User: How does a nanobody grip a site that mixes greasy helical side chains with exposed charges? The target is the response regulator QseB from Vibrionaceae.

Target: MKVLVVEDEIVLGEQIVAGLENNGWVAELSCDGIDALYRATSEPWDAIILDLGLPKLDGLTVLKGIRDENVTCPVIILSARNELTQRVEGLNAGAMII

Starting nanobody: QVQLVESGGGLVQAGGSLRLSCAASGFINKPLAMAWYRQAPGKEREWVAAIFVRYGEIKYADSVKGRFTISRDNAKNTVYLQMNSLKPEDTAVYYCYVLSGSRYWGQGTQVTVSA

Predicted starting complex, target first:
């Protein structure tokens, strides 16, 4: 399993990557919406974790760009509006937003 | 082979303005994003501004909001950066960037803002 984690807050992004790696997945961090668009559209991923609630990263624009390029892998959207429980719920809602 | 060519850089006094242009020399199929990056001496390259082409959404780095304006020419694969109220900390090499399945970088144009 190879996962792209898109999060501009480095500490949080590294925590998500570490959690994925502890479950035996390969994970890579992208902190830039343009870099994320490139990596998501230029190589295969089994899933993408995408944080929308960042002041410098427009995650919705990244998602639109990814889908416009016919990348069909699951995209899990993390909401910054909500506490920890909503991060879990955002995983489910992100797959259904597209 | 596509080449990106920046122009419009130079020396300007603080408070002044410059307009950068970036033109593609060949065909770029369905660009996703067009952007400007900059790199000051001894620093990492940083993002400045972007247009996400399909939906026309524009984003700026906090350090340039209200001073810089990114735009593009619909009839050409040309992207512009209007830089107003320039500060010495804006001194850098400015790079044009286009994403279209592949990444395309320009060779850069120097912008120097004197106090």
């Amino acid at each position: 399993m190879k996962v792209l984690v898109v999060e501009d807050e480095i500490v949080l992004g590294e925590q998500i990557v570490a959690g994925l790696e502890n479950n035996g997945w390969v994970a890579e961090l992208s902190c830039d919406g343009i870099d994320a668009l490139y990596r998501a559209t230029s190589e295969p991923w089994d899933a993408i974790i995408l944080d929308l609630g960042l002041p410098k990263l427009d995650g919705l624009t990244v998602l639109k760009g990814i889908r416009d390029e016919n990348v069909t892998c699951p995209v899990i959207i993390l909401s910054a509006r909500n506490e920890l429980t909503q991060r879990v719920e955002g995983l489910n809602a992100g797959a259904m937003i597209i | 082979q596509v080449q990106l060519v920046e122009s419009g850089g130079g020396l300007v006094q603080a408070g002044g303005s410059l307009r950068l242009s970036c033109a593609a020399s060949g065909f770029i199929n369905k660009p996703l994003a067009m952007a400007w990056y900059r790199q000051a001496p001894g620093k990492e390259r940083e993002w400045v501004a972007a247009i996400f082409v399909r939906y026309g959404e524009i984003k700026y780095a906090d350090s340039v909001k209200g001073r810089f304006t990114i735009s593009r020419d619909n009839a050409k694969n040309t992207v512009y950066l209007q830089m107003n109220s320039l500060k010495p900390e804006d001194t850098a090499v400015y790079y044009c960037y286009v994403l279209s399945g592949s990444r395309y970088w320009g060779q850069g144009t120097q912008v120097t803002v004197s106090a």

Model: It has to cover the nonpolar groups while giving partners to the charges it shields from water. With each chain numbered sequentially, the binder's F52, Y97, L99 and R103 start against the target's I34, L37 and Y38, while its R54 and E57 pair with the target's D68 and K64. Every structure and outcome here is a prediction, with no measured affinity behind it.

User: Would I28->T/R54->K/E57->D tighten or loosen the grip?

Model: Tighten it, by prediction, and this becomes the baseline. K54 keeps the salt bridge to target D68. The shorter D57 still bonds to target T61 and K64 and now nestles against T61, while T28 makes no lasting contact. Elsewhere, binder W47 and K59 gain contacts and Y37 loses a hydrogen bond. No single substitution can take the credit.

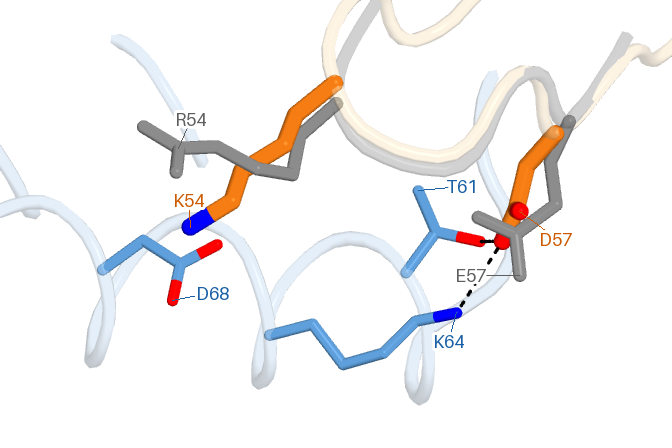
E57->D/R54->K near target T61, K64 and D68, with old side chains gray, new ones orange and target residues blue. The close-ups each come from a single predicted structure, whose polar contacts are dashed; the text counts only contacts that most of the models share.

User: What does D57->K do to affinity?

Model: Lowers it sharply, as modelled, leaving no reliable binding geometry. Lysine replaces the acid paired with target K64, so charge repulsion is a likely cause.

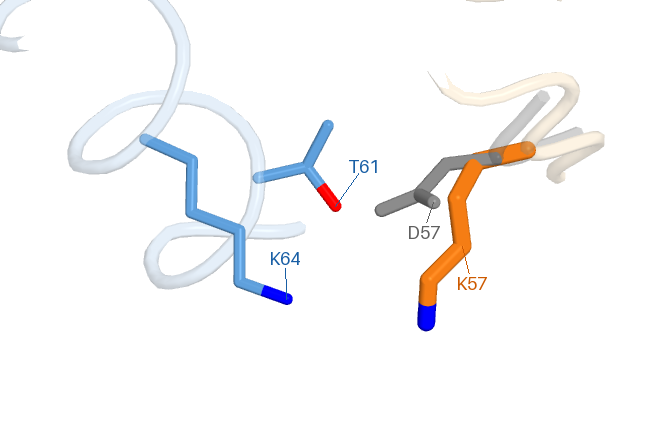
D57->K beside target T61 and K64.

User: Where does L99->M stand against the baseline?

Model: Ahead in predicted binding, so it is kept. In CDR3, leucine touches target L37 and Y38. Methionine also reaches I34, probably because its flexible, unbranched chain follows this nonpolar patch better.

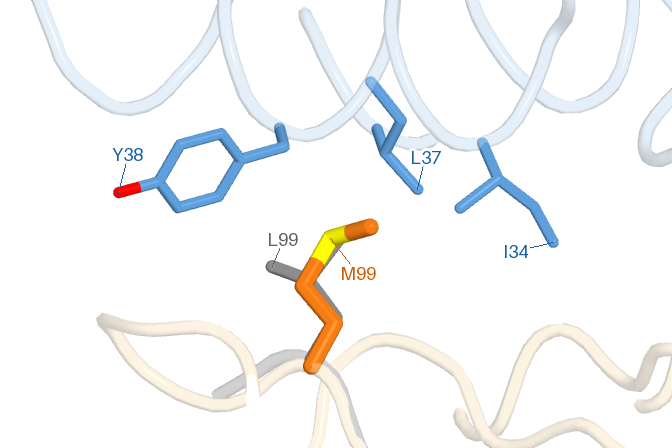
L99->M with target I34, L37 and Y38.

User: Does K54->R tighten or loosen the hold?

Model: It is predicted to loosen it greatly, and the placement becomes uncertain. Arginine bridges to target D68 in the starting design, just as lysine does now, so the contacts don't explain this.

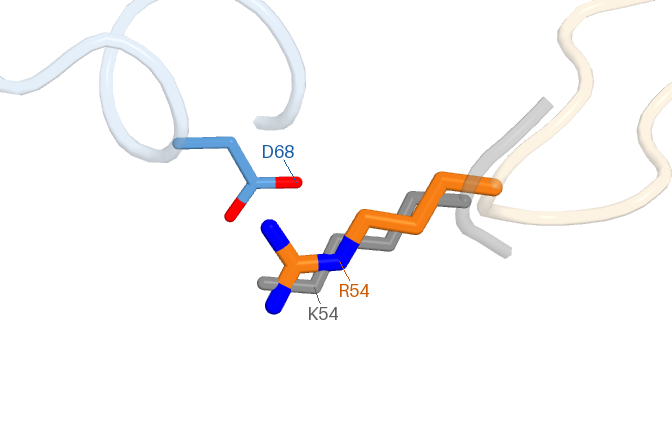
K54->R near target D68.

User: How does F52->W affect affinity?

Model: Computed affinity falls steeply. Both rings lie against target L37, T61 and G65, so no lost contact accounts for it. The larger indole may fit poorly against the helices.

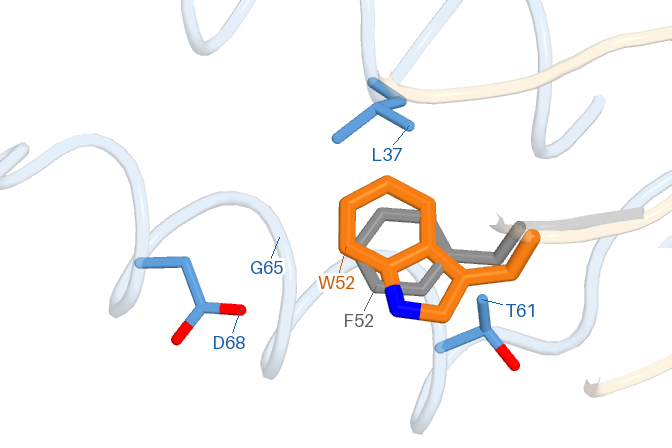
F52->W among target L37, T61, G65 and D68.

User: Where does A33->V/G101->R/R103->W place?

Model: About level in predicted binding, so the baseline stays. V33 gains contact with target I34, and R101 only grazes Y38. W103 still covers Y38 but gives up arginine's salt bridge to target D35, and binder L32 leaves target L37. Gains and losses may cancel.

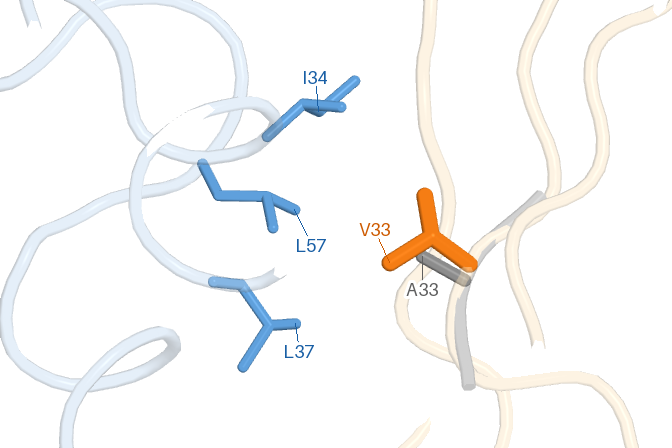
A33->V near target I34, L37 and L57.

User: Is the grip tighter or looser with Y97->L/M99->W/R103->V?

Model: Far looser, the prediction says, with no dependable pose. All three original residues contact the target's I34, L37 and Y38 patch, and reshaping them together plausibly spoils that fit.

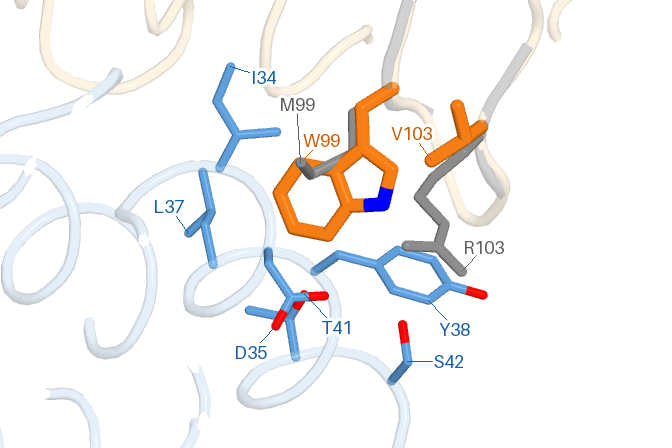
M99->W/R103->V overlaid on the baseline pose, near target I34, D35, L37 and Y38.

User: What happens to affinity with F52->M/D57->I/S102->R?

Model: Expected affinity drops heavily, and no convincing complex emerges. The binder loses both its ring against target L37 and its acid facing K64. Either could matter more than S102, which only brushes target Y38.

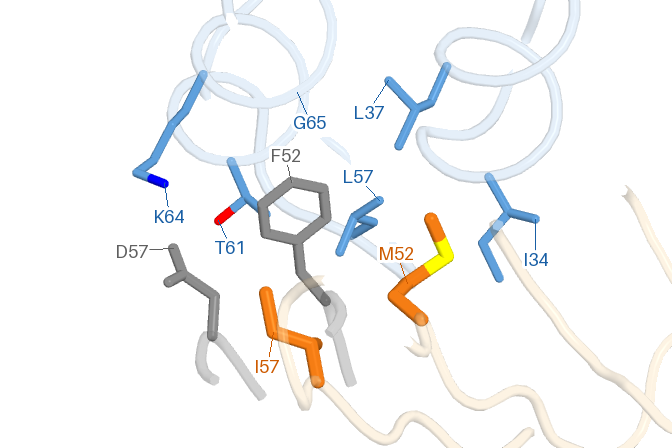
F52->M/D57->I near target L37, T61, K64 and G65.

User: How does F52->Y/K54->G/M99->L compare with the baseline?

Model: Roughly level, as computed, and it is not adopted. Y52 keeps the ring contacts and adds a hydrogen bond to target D68. Glycine gives up the D68 salt bridge, and L99 no longer reaches target I34. The new bond may offset those losses.

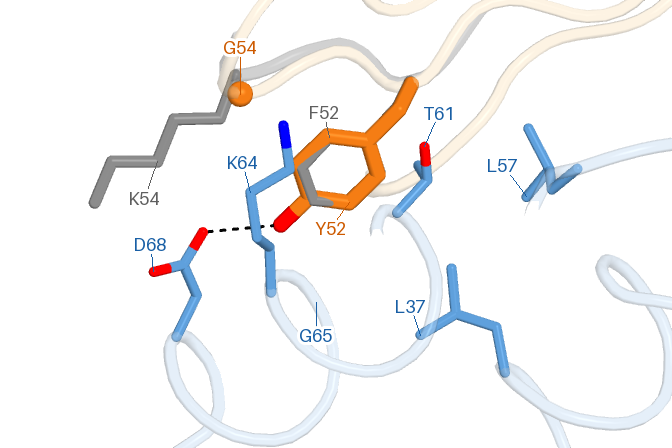
F52->Y/K54->G near target L37, T61, G65 and D68.

User: Would K59->V tighten or loosen the grip?

Model: Loosen it markedly, in a prediction that finds no settled pose. Binder K59 lies along the target loop from P55 to D58, bridging to D58 and hydrogen-bonding to the backbone of target L54. Valine has neither the reach nor the charge for that.

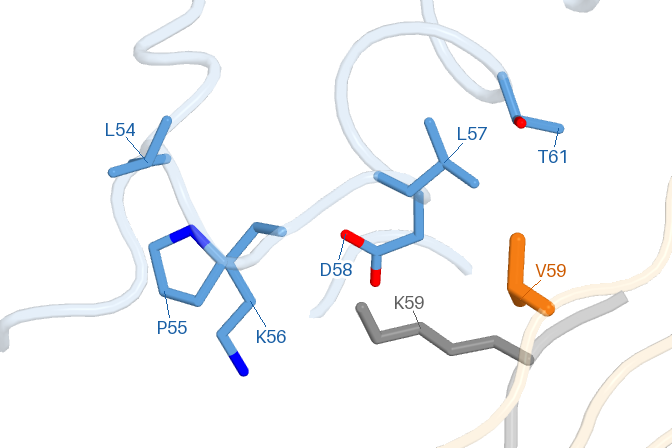
K59->V beside the target loop from L54 to D58.

User: What does L32->F/A33->G/K59->R do to affinity?

Model: Lowers it greatly, by prediction, with the binding mode unresolved. Arginine keeps the charge but may not suit the target loop as lysine does. F32 also adds bulk near target L37 and E69, and G33 adds backbone flexibility, so the cause is unclear.

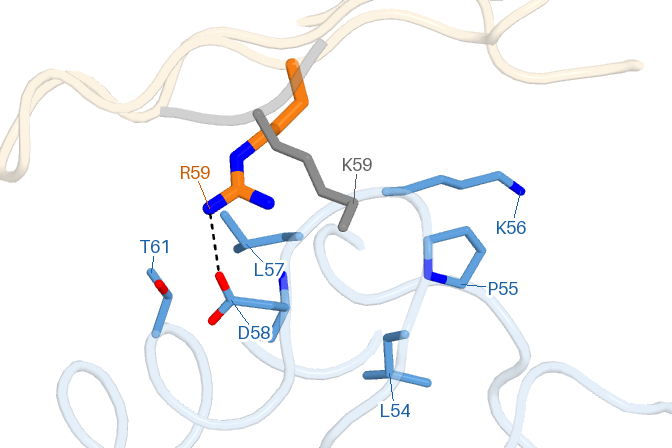
K59->R beside the target loop from L54 to D58.

User: Where does D57->E stand?

Model: Far behind in modelled binding, without a trustworthy pose. Aspartate's shorter reach may suit target T61 and K64 in this baseline. Glutamate bonds to both in the starting design, though, so any length preference seems to depend on context.

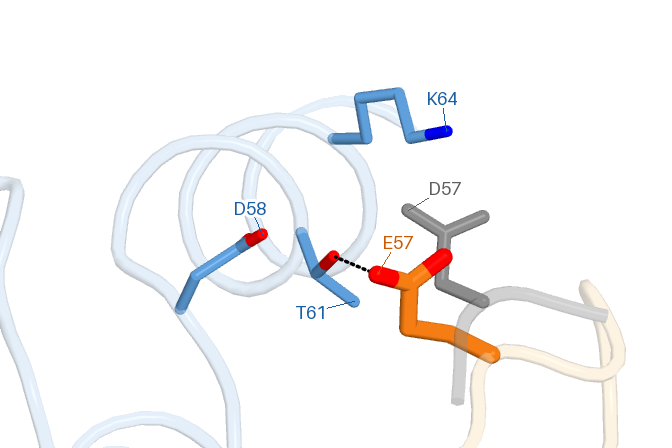
D57->E near target D58, T61 and K64.

User: Does L32->Q/F52->L/S102->Q tighten or loosen the hold?

Model: The predicted hold is much looser, and the docking is uncertain. Binder L32 and F52 both touch target L37, so making one polar and shrinking the other may uncover it. S102 has little contact to lose.

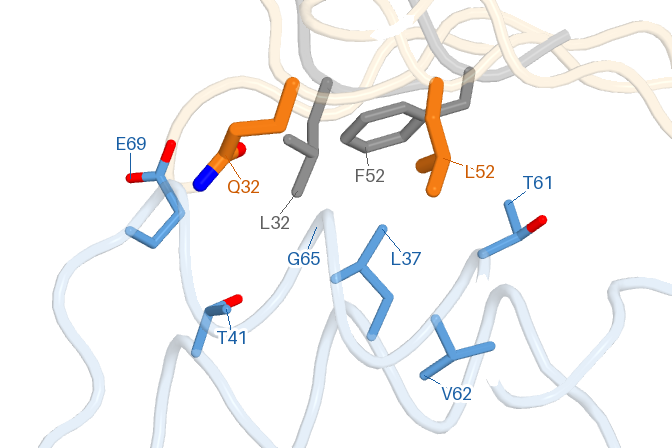
F52->L/L32->Q near target L37, T61, G65 and E69.

User: How does affinity respond to A35->E?

Model: It is computed to fall sharply, with no credible placement. The binder's small alanine sits at the edge of target I34. Glutamate probably forces bulk and charge against that hydrocarbon.

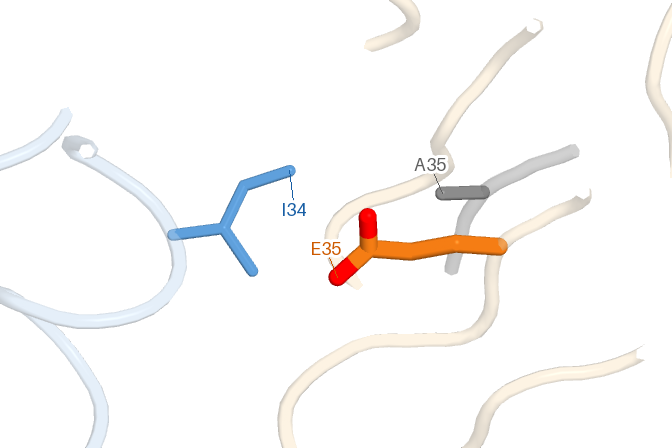
A35->E beside target I34.

User: Where does F52->M/Y55->L/G101->P land?

Model: Well behind in predicted binding, and its position is undetermined. Two CDR2 rings go, including Y55, which rests on target K64 and hydrogen-bonds to D68. Proline may also constrain CDR3, and these effects can't be separated.

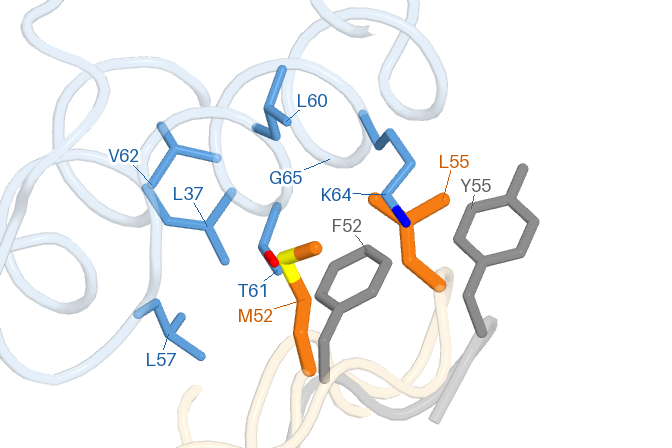
F52->M/Y55->L overlaid on the baseline pose, near target L37, T61, K64 and G65.

User: Would A50->R/Y55->F/G101->P tighten or loosen the grip?

Model: Loosen it severely, as modelled, again with no reliable geometry. F55 lacks the hydroxyl that bonds to target D68, and R50 puts a long cation where alanine just skims target I34, K56 and L57. Either, or the proline, could be responsible.

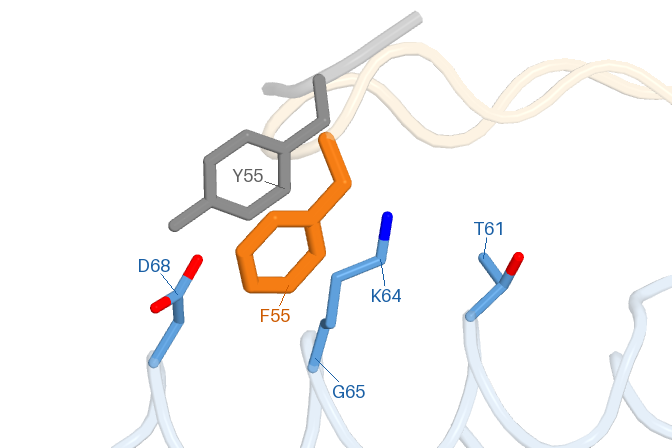
Y55->F overlaid on the baseline pose, near target K64 and D68.

User: What does F52->Y alone do to affinity?

Model: Raises it, by prediction, giving a new baseline. The ring stays against target L37, T61 and G65, and the added hydrogen bond to D68 probably explains the gain. This also suggests that K54->G/M99->L together cost something in the earlier candidate.

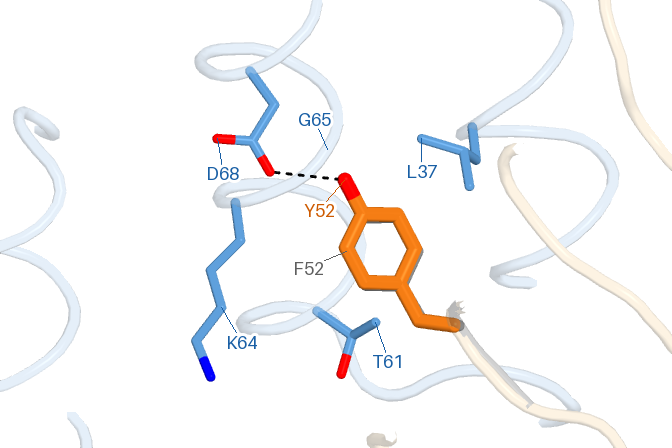
F52->Y among target L37, T61, G65 and D68.

User: Where does P31->I/A33->V/R103->Q stand?

Model: Ahead in computed binding, so all three are kept. V33 meets target I34, Q103 stays against Y38, and I31 makes no lasting contact. Binder K30 gains a salt bridge to target E69, perhaps because CDR1 shifts without its proline. Binder L32 and A50 each lose a contact, and K59 loses its backbone hydrogen bond. Credit can't be apportioned.

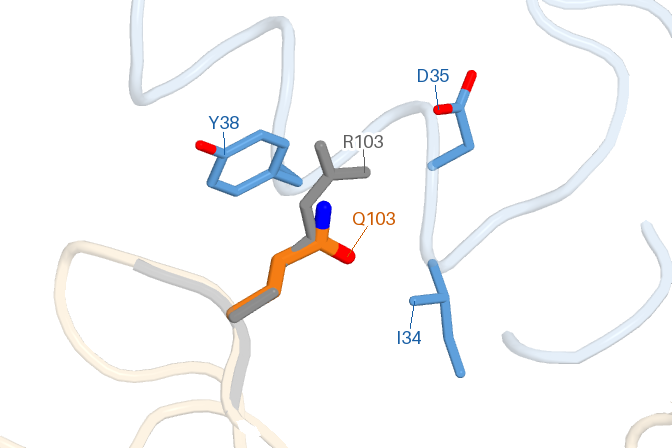
R103->Q near target I34, D35 and Y38.

User: Which design is best overall, and what does this target want?

Model: That last candidate, predicted to bind far better than the start, with a confidently modelled interface.

Final nanobody: QVQLVESGGGLVQAGGSLRLSCAASGFTNKILVMAWYRQAPGKEREWVAAIYVKYGDIKYADSVKGRFTISRDNAKNTVYLQMNSLKPEDTAVYYCYVMSGSQYWGQGTQVTVSA

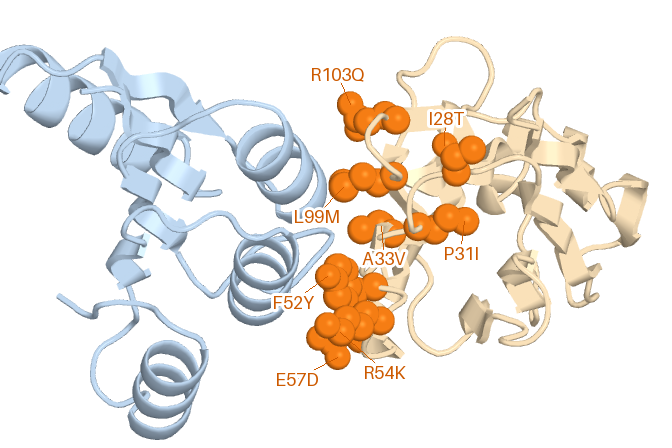
The final complex, with the target pale blue, the binder pale orange and side chains that differ from the start as orange spheres.

The predictions favor nonpolar cover for target I34, L37 and Y38, supplied by binder V33, Y97 and especially the flexible M99. Position 103 touches Y38 but seems not to need a charge. Position 52 does best with a single aromatic ring against target L37, T61 and G65, preferably tyrosine, although its hydrogen bond to D68 is not evident in the final model.

Around that core, they favor matched charges: binder D57 for target K64 and T61, K59 for D58 and its loop, K54 alongside Y55 for D68, and K30 for E69.

They argue against tryptophan at binder position 52, lysine at 57, valine at 59 and glutamate at 35. Even swaps that preserve charge need care, since arginine at 54 and glutamate at 57 each fare much worse in the baseline where they are tried.